Minibinder variants against a CheY-like response regulator

A methionine projected from a target helix at the centre of the site, its flexible, nonpolar side chain offering a surface for a binder to wrap around. The target was a response regulator from Thermodesulfobacteriota with a CheY-like receiver domain and a winged-helix DNA-binding domain, and the sequence used may cover only one domain. The binder was a helical protein of 91 residues.

Target sequence: MKILIAEDTPVNQVLLADFLEPYGECHVARDGFEAVEIFEQSLSTTEQSFDLLCLDIMMPKMDGQAVLQTVRKLEEEQGIAEEERVKVLMITALDDSKNIMEALVKGKCAGYLTKPVSRATLQEQLALLGLG

Starting binder: SLPFSQEEVMSTIRAVPNAMEKQGGLTEYQKEKIKMYRAMEKMDLSEKEFLAMYEDFLKVFEAYLLANDGQRLLRLIKEEQEKMERERRAQ

This is the structural model for those sequences.
Amino acid sequence: MKILIAEDTPVNQVLLADFLEPYGECHVARDGFEAVEIFEQSLSTTEQSFDLLCLDIMMPKMDGQAVLQTVRKLEEEQGIAEEERVKVLMITALDDSKNIMEALVKGKCAGYLTKPVSRATLQEQLALLGLG
Amino acid sequence: SLPFSQEEVMSTIRAVPNAMEKQGGLTEYQKEKIKMYRAMEKMDLSEKEFLAMYEDFLKVFEAYLLANDGQRLLRLIKEEQEKMERERRAQ
């Protein structure tokens, strides 16, 4: 499995990469612009496309919802079938109810992880997505 | 104004209360609010009335998230949304 982690804090980058290491090859984006760049590059190569995007909602400059909308637009422009599109887990804090509701309304992600992320909650979400 | 359509919001307003009811922990106040939102779903609301309802709904959602298992609620909401989509496609 090929995994893209979009997280701007180094502690969370390391934590997520450690939790996800047993599932596949992890790539880390340090902000939303880098995440979009890495994802877009993966669409234009013969390399394996990403299976999972773990995406923190709260990132400076380009938040996770903006990243998700851009990713879905790129997939649509490339003619990628819905069933072949990247699975997205949005990572959020529970006190961010407005951004959570916006993400629920737009409905383009496969699931959610609340902070603090644990191996157990991550494993549960991956199993629900058929990735674990 | 909202960054998304009234129809997009109403789809979520159907799913979220269903998930809360499955999880439990609703106060009597919150149960009465849910009844009101479901009744308003069937009404032809002005943009002003809709925005007021949405803001009120957000307050109920936030209070519930903080007082209950938020991780589980978000999973249940996603399951409810998927169920509704399957039922829509079957028609």

All structures were predictions, and every binding outcome was judged from those computed interfaces, with nothing measured.

That methionine, Met101, was surrounded by Tyr54, Phe57, Leu58 and Phe61 from the binder's third helix. Binder Phe4 and Thr12 lay against target Val105, farther along the target helix. The binder's fourth helix ran past target Leu104 and the strand carrying Tyr112 and Thr114. Each variant was made from the best design so far, called the reference, and compared with it. The starting binder was the first reference.

Q71V was predicted to be severely damaging. In the binder's fourth helix, Gln71 had hydrogen-bonded to the backbone of target Tyr112 and Thr114, and to the Thr114 side chain. With valine there, no reliable complex was modelled. Valine is short and has no polar group, so it probably left the strand's exposed backbone without a partner.

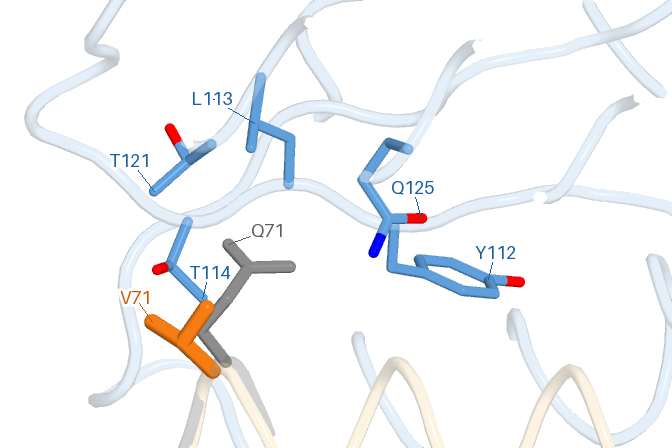
Q71V beside target Tyr112, Leu113 and Thr114, with the old side chain in gray, the new one in orange and target residues in blue. Throughout, dashed lines are the polar contacts of just the one model drawn; the discussion ignores those that don't recur across predictions.

F61L/L66M/Q71E gave a far poorer predicted binder, with no dependable placement on the target. Binder Phe61 had covered target Ser97, Ile100, Met101 and Leu104, while binder Leu66 only grazed target Leu94. Leucine offers less surface than a phenyl ring, and glutamate keeps glutamine's shape but lacks its hydrogen-bond donor. Either loss could have mattered, but the effects were not separable.

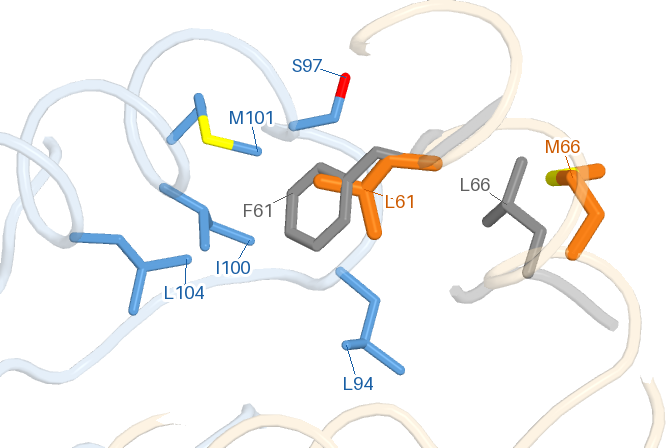
F61L and L66M laid onto the reference pose, near target Leu94, Ile100, Met101 and Leu104.

Y54H/L65M/L66A, all in the third helix, was also predicted to do heavy damage. His54 hardly reached target Met101, against which the tyrosine had rested. Met65 remained at the fringe of target Leu94 and Ile100, and Ala66 lost its slight contact with Leu94. Binder Gln71 picked up target Leu113, but thinner nonpolar cover along the third helix may have outweighed that.

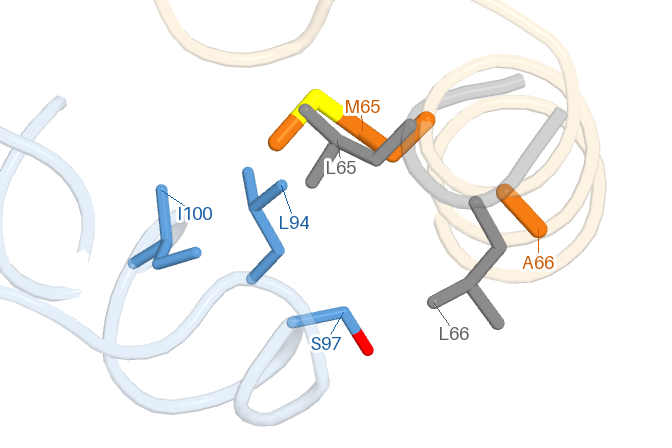
L65M and L66A near target Leu94, Ser97 and Ile100.

I77V was predicted to be tolerated, with no clear gain or loss. Valine in the fourth helix leaned on target Leu104 as isoleucine had, and nearby binder Leu74 gained contact with target Ile100 and Leu104. The position apparently could spare a carbon while staying branched and nonpolar. The reference was unchanged.

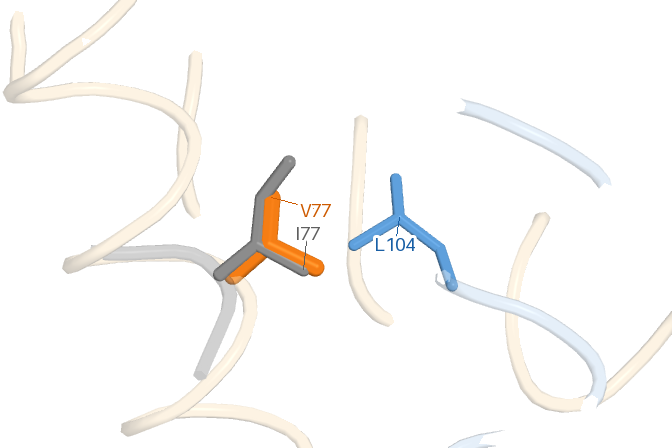
I77V next to target Leu104.

E49Q made the design a much poorer predicted binder. Neither glutamate nor glutamine at this third-helix position touched the target consistently, and the one new contact was between binder Gln71 and target Leu113. The contacts did not explain the result, although removing a charge might have disturbed interactions within the binder.

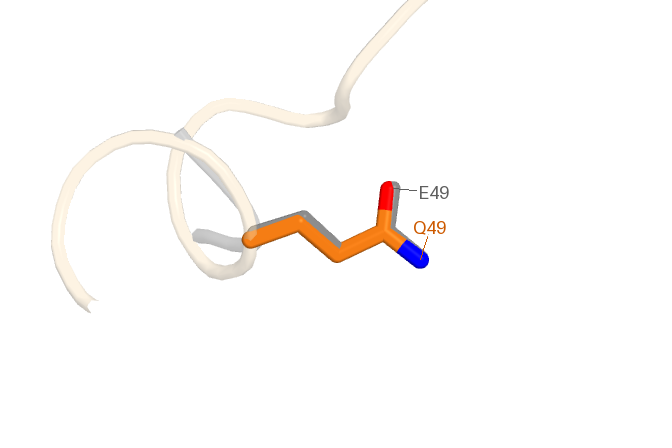
E49Q, with no target residue close enough to draw.

Y29E/M40Q/I77V was predicted to be advantageous. Positions 29 and 40, in the second helix, made no lasting target contact before or after, and Val77 stayed against target Leu104. Binder Leu65 now met target Ser97, and binder Leu74 met target Ile100. Since I77V alone had been neutral, the more polar second helix may have helped indirectly, by itself or together with the valine. All three substitutions were carried into the new reference.

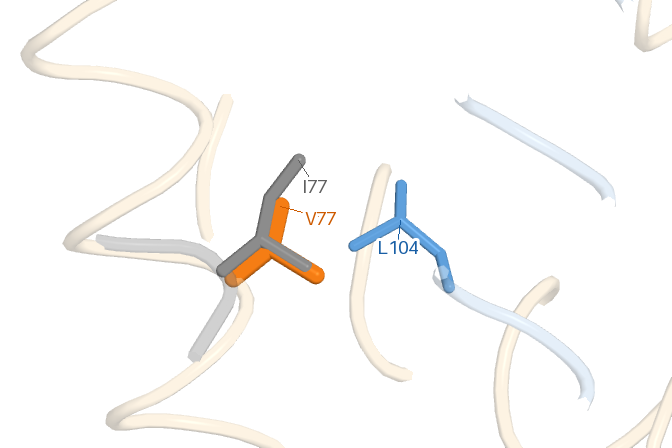
I77V, from Y29E/M40Q/I77V, beside target Leu104.

Predicted binding fell sharply with Y54L/E62K/K78G. Leu54 barely reached target Met101, and Gly78 lost the lysine's hydrogen bond to the backbone of target Cys109 and its contact with Ala110. Glycine also tends to loosen a helix. Lys62 touched target Asp95 as well as Ser97, and the binder's first helix gained contact with target Met101 and Leu104, but these additions evidently did not compensate.

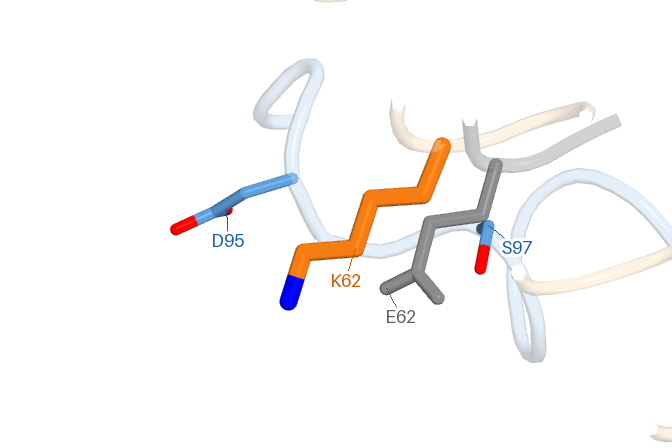
E62K near target Asp95 and Ser97.

E8D/Y54F/Q81R was predicted to be highly damaging and yielded no convincing complex. Binder Glu8 had only brushed target Val105, Tyr54 had rested on target Met101, and Gln81 had hydrogen-bonded to the backbone of target Leu104. Each replacement resembled the original in some way, yet together they shortened an acid, removed a hydroxyl and put a long, charged group in place of an amide. No single cause could be assigned.

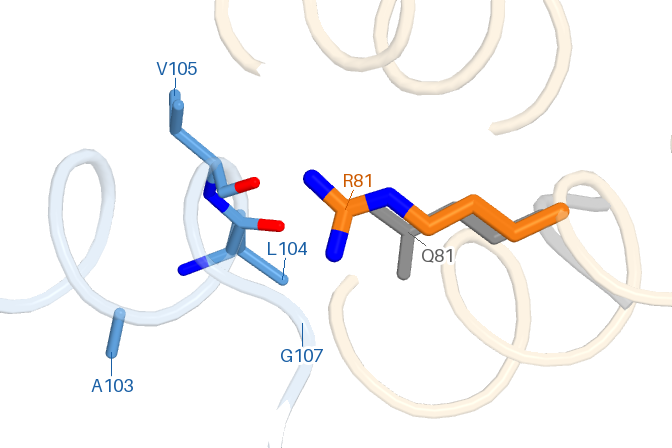
Q81R laid onto the reference pose, near target Leu104, Val105 and Gly107.

E8L left predicted binding about where it was. Like the glutamate, leucine in the first helix only skimmed target Val105, suggesting that the position was too peripheral for a nonpolar side chain to pay off. Binder Thr12 gained contact with target Leu104, and binder Arg89 recovered a salt bridge to target Glu82 seen in the starting design. The substitution was not kept.

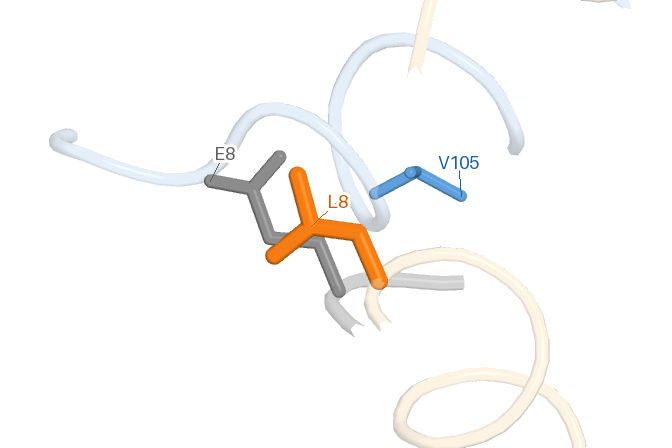
E8L beside target Val105.

With L74T, the design became a far poorer predicted binder. Leu74, in the fourth helix, had spanned target Ile100, Leu104 and Tyr112, linking the target's helix and strand surfaces. The variant could not be placed with confidence. Threonine is shorter, partly polar and less comfortable in a helix, so it probably fitted this hydrophobic patch badly.

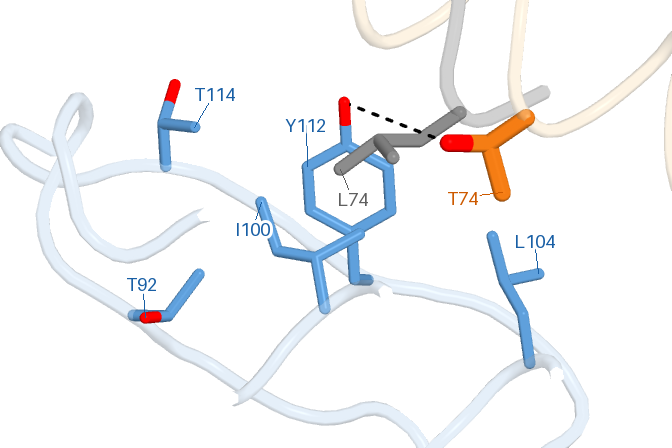
L74T among target Ile100, Leu104 and Tyr112.

P3N/R38K/V77I was predicted to be tolerated, roughly matching the reference. Asn3, in the binder's opening loop, grazed target Glu102 as well as Lys106, and position 38 stayed clear of the target. The restored Ile77 still met target Leu104. Binder Phe4, Leu65 and Leu74 lost contact with target Lys106, Ser97 and Ile100, respectively, at no evident net cost. None of these substitutions was retained.

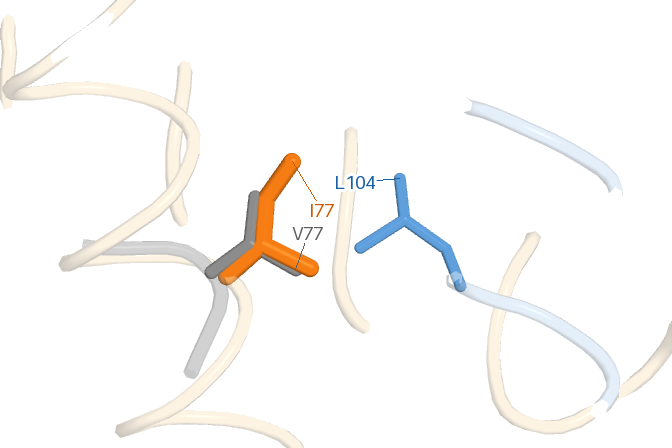
V77I against target Leu104.

E62N/L65Y/L66I was predicted to be very damaging, and its position on the target became uncertain. Binder Glu62 and Leu65 had both touched target Ser97, with binder Leu66 just reaching the target loop at Leu94 and Asp95. A bulky ring and a beta-branched side chain may have crowded this end of the third helix, though the loss of the glutamate could also have contributed.

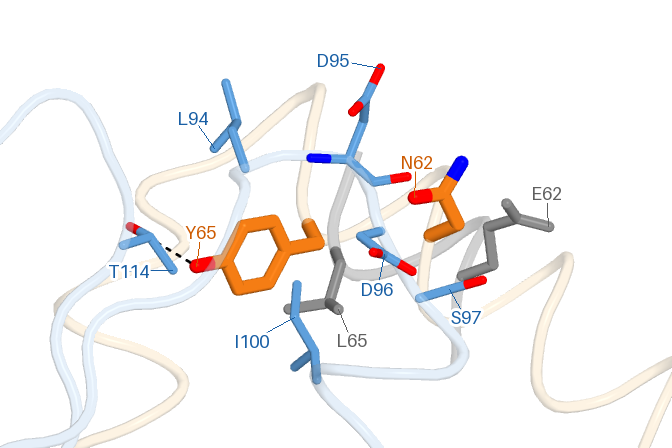
L65Y and E62N near target Leu94, Asp95, Ser97 and Ile100.

E62L alone was a poorer predicted binder, by a clear but not drastic margin. Leucine kept the contact with target Ser97 and added Asp95, which binder Leu66 also reached, while binder Leu65 lost Ser97. The added contacts placed nonpolar side chains beside a charged residue, where they would be expected to offer little. Glutamate may simply have suited this polar rim better.

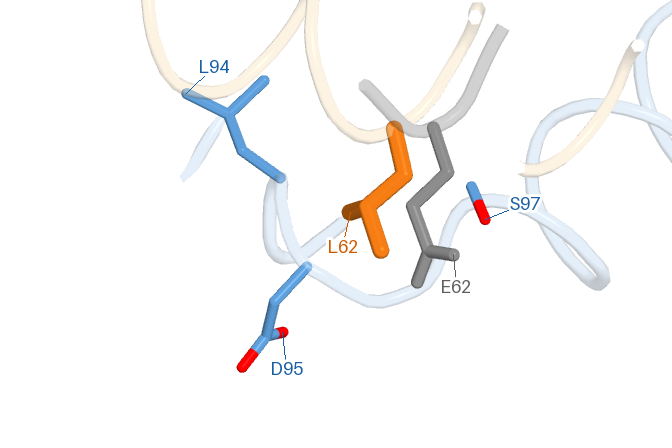
E62L beside target Leu94, Asp95 and Ser97.

F4Y/V9M/F61I brought a large predicted loss, leaving no trustworthy binding pose. Binder Phe4 had lain across target Glu102, Val105 and Lys106, binder Val9 against Val105, and binder Phe61 over the patch around Met101. The variant added bulk at the first two positions and removed the ring from the third. It may have both crowded and underfilled the surface along the target helix.

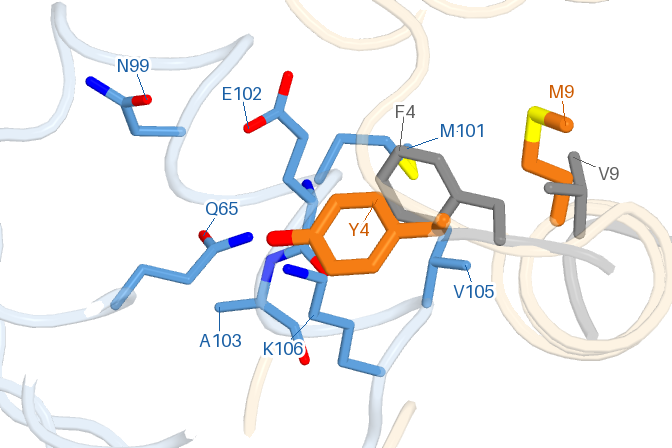
F4Y and V9M laid onto the reference pose, near target Glu102, Val105 and Lys106.

For L65W/Q71E/L74A, the prediction was again severe damage, without a credible complex. Tryptophan brought a large ring to where binder Leu65 had touched target Ser97. Glu71 could not donate a hydrogen bond to the target strand, and Ala74 lacked the reach that had covered target Ile100, Leu104 and Tyr112. The result agreed with the single substitutions at 71 and 74, so it said little about tryptophan itself.

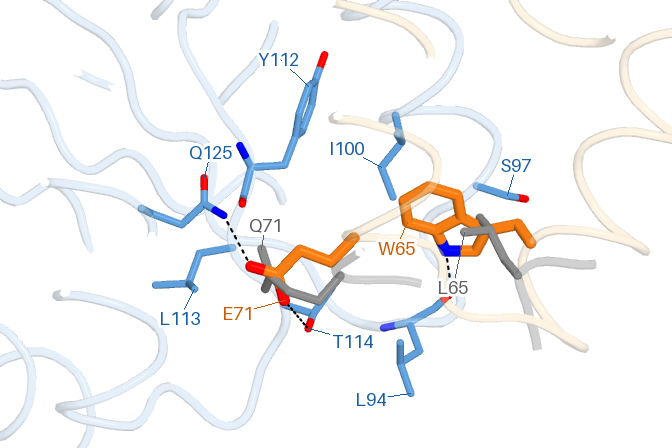
Q71E and L65W near target Ser97, Ile100, Tyr112 and Thr114.

V16N/Y54H/L65F proved a much poorer predicted binder, and no settled pose emerged. Binder Val16 had lightly touched target Met101 and Leu104, so both it and Tyr54 were replaced by more polar residues near the methionine. Phenylalanine enlarged the side chain facing target Ser97. Polarity beside the nonpolar centre was a plausible cause, but was not isolated.

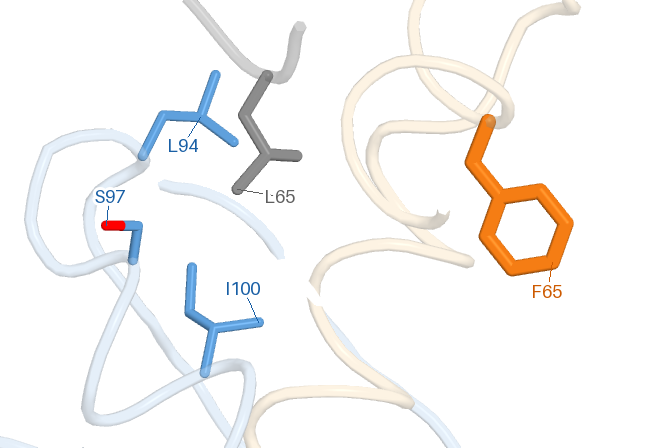
L65F laid onto the reference pose, near target Leu94, Ser97 and Ile100.

P17L was predicted to be advantageous. Neither residue at this first-helix position held a contact with the target. However, binder Thr12 now reached target Met101 and Leu104, and the backbone of binder Leu58 hydrogen-bonded to target Ser97, while binder Leu65 lost its contact with that serine. Proline lacks the backbone NH used in helical hydrogen bonding, so leucine may have let the helix sit more regularly. This variant became the reference.

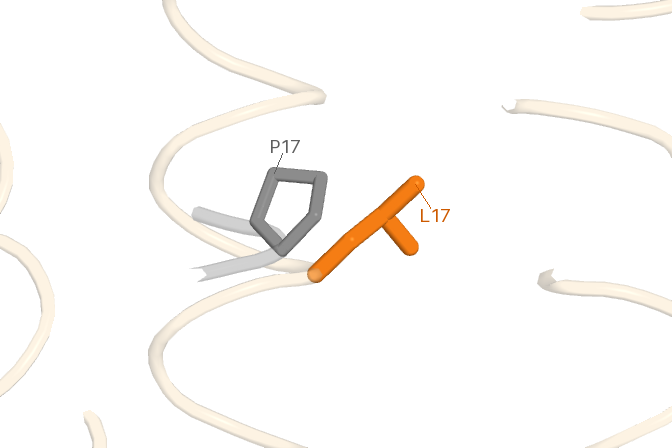
P17L, with no target residue near enough to be shown.

F4I/I13V/L74H was predicted to be strongly damaging, with no well-defined complex. Ile4 removed the ring that had covered target Glu102, Val105 and Lys106, and Val13 shortened a side chain that had only just met target Met101. His74 put a polar ring where leucine had contacted target Ile100 and Tyr112. That fitted a need for leucine-like character at 74, although the other substitutions may have shared the blame.

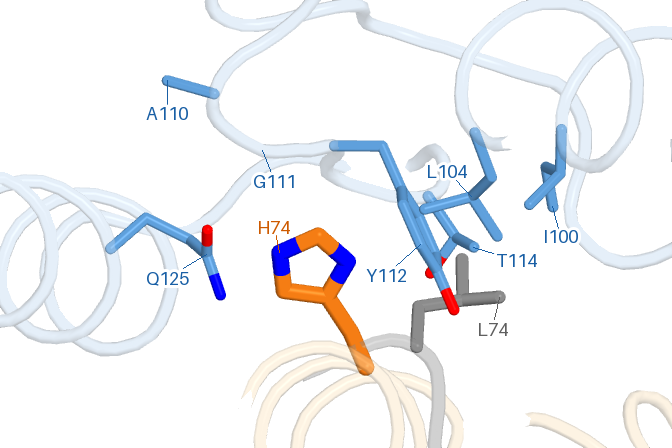
L74H near target Ile100, Leu104, Tyr112 and Thr114.

E62K/Q71N/L74F gave a far poorer predicted binder. Lys62 kept contact with target Asp95 but lost Ser97, and binder Leu66 lost Asp95. The shorter Asn71 still hydrogen-bonded to target Thr114 and touched Leu113, but no longer bonded to the backbone of Tyr112. Phe74 added target Thr92 and Thr114 to the leucine's contacts. Its wider reach did not rescue the variant, perhaps because the fourth helix needed a precise spacing from the strand.

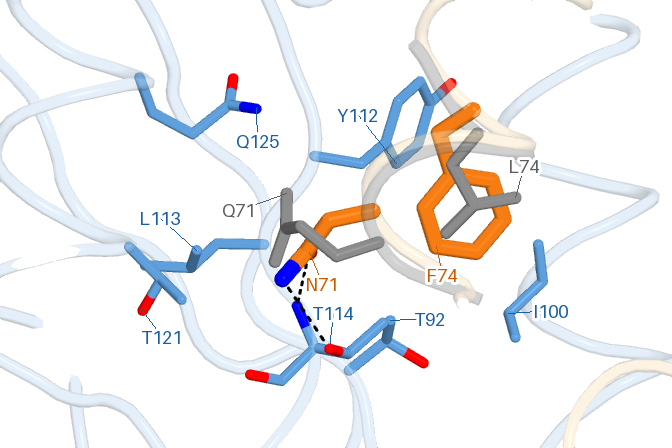
Q71N and L74F near target Thr92, Ile100, Tyr112 and Thr114.

The best design overall carried P17L/Y29E/M40Q/I77V. It was a far better predicted binder than the start and had a confidently modelled interface, although of the substituted residues only Val77 touched the target.

Final binder: SLPFSQEEVMSTIRAVLNAMEKQGGLTEEQKEKIKMYRAQEKMDLSEKEFLAMYEDFLKVFEAYLLANDGQRLLRLVKEEQEKMERERRAQ

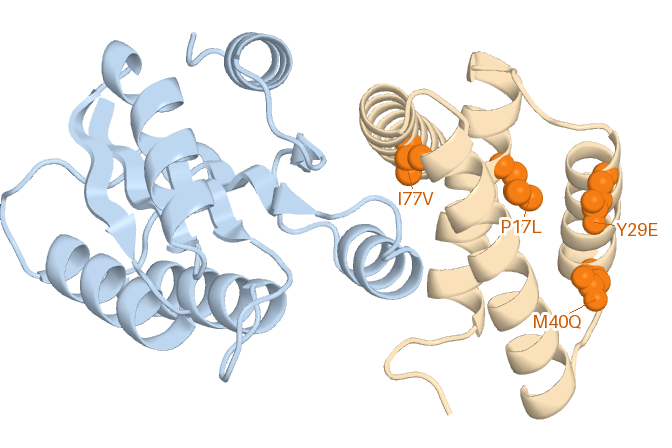
The final complex, with the target in pale blue, the binder in pale orange and the side chains that differ from the start as orange spheres.

The predictions favored broad nonpolar cover of the target helix. Binder Tyr54, Phe57, Leu58 and Phe61 enclosed target Met101, with Thr12 alongside and Phe4 on target Val105. Every variant that changed Phe4, Tyr54 or Phe61 fared badly, though always with other substitutions present. Binder position 77 accepted valine or isoleucine against target Leu104.

The clearest preferences lay along the target strand. Binder position 71 favored glutamine, a long amide able to hydrogen-bond with both Tyr112 and Thr114 of the target, and position 74 favored leucine between target Ile100 and Tyr112. Binder Lys78 and Gln81 supplied further bonds to the target backbone, but were never changed alone. At the polar rim by target Asp95 and Ser97, glutamate at binder position 62 was preferred to leucine.

The predictions argued against shortening 71 or removing its donor, making 74 small or polar, and, less certainly, placing large rings at 65. Added contacts were no guarantee of improvement, and residues away from the target mattered too. The favored binder kept Glu49, had leucine in place of the proline in its first helix and carried a more polar second helix.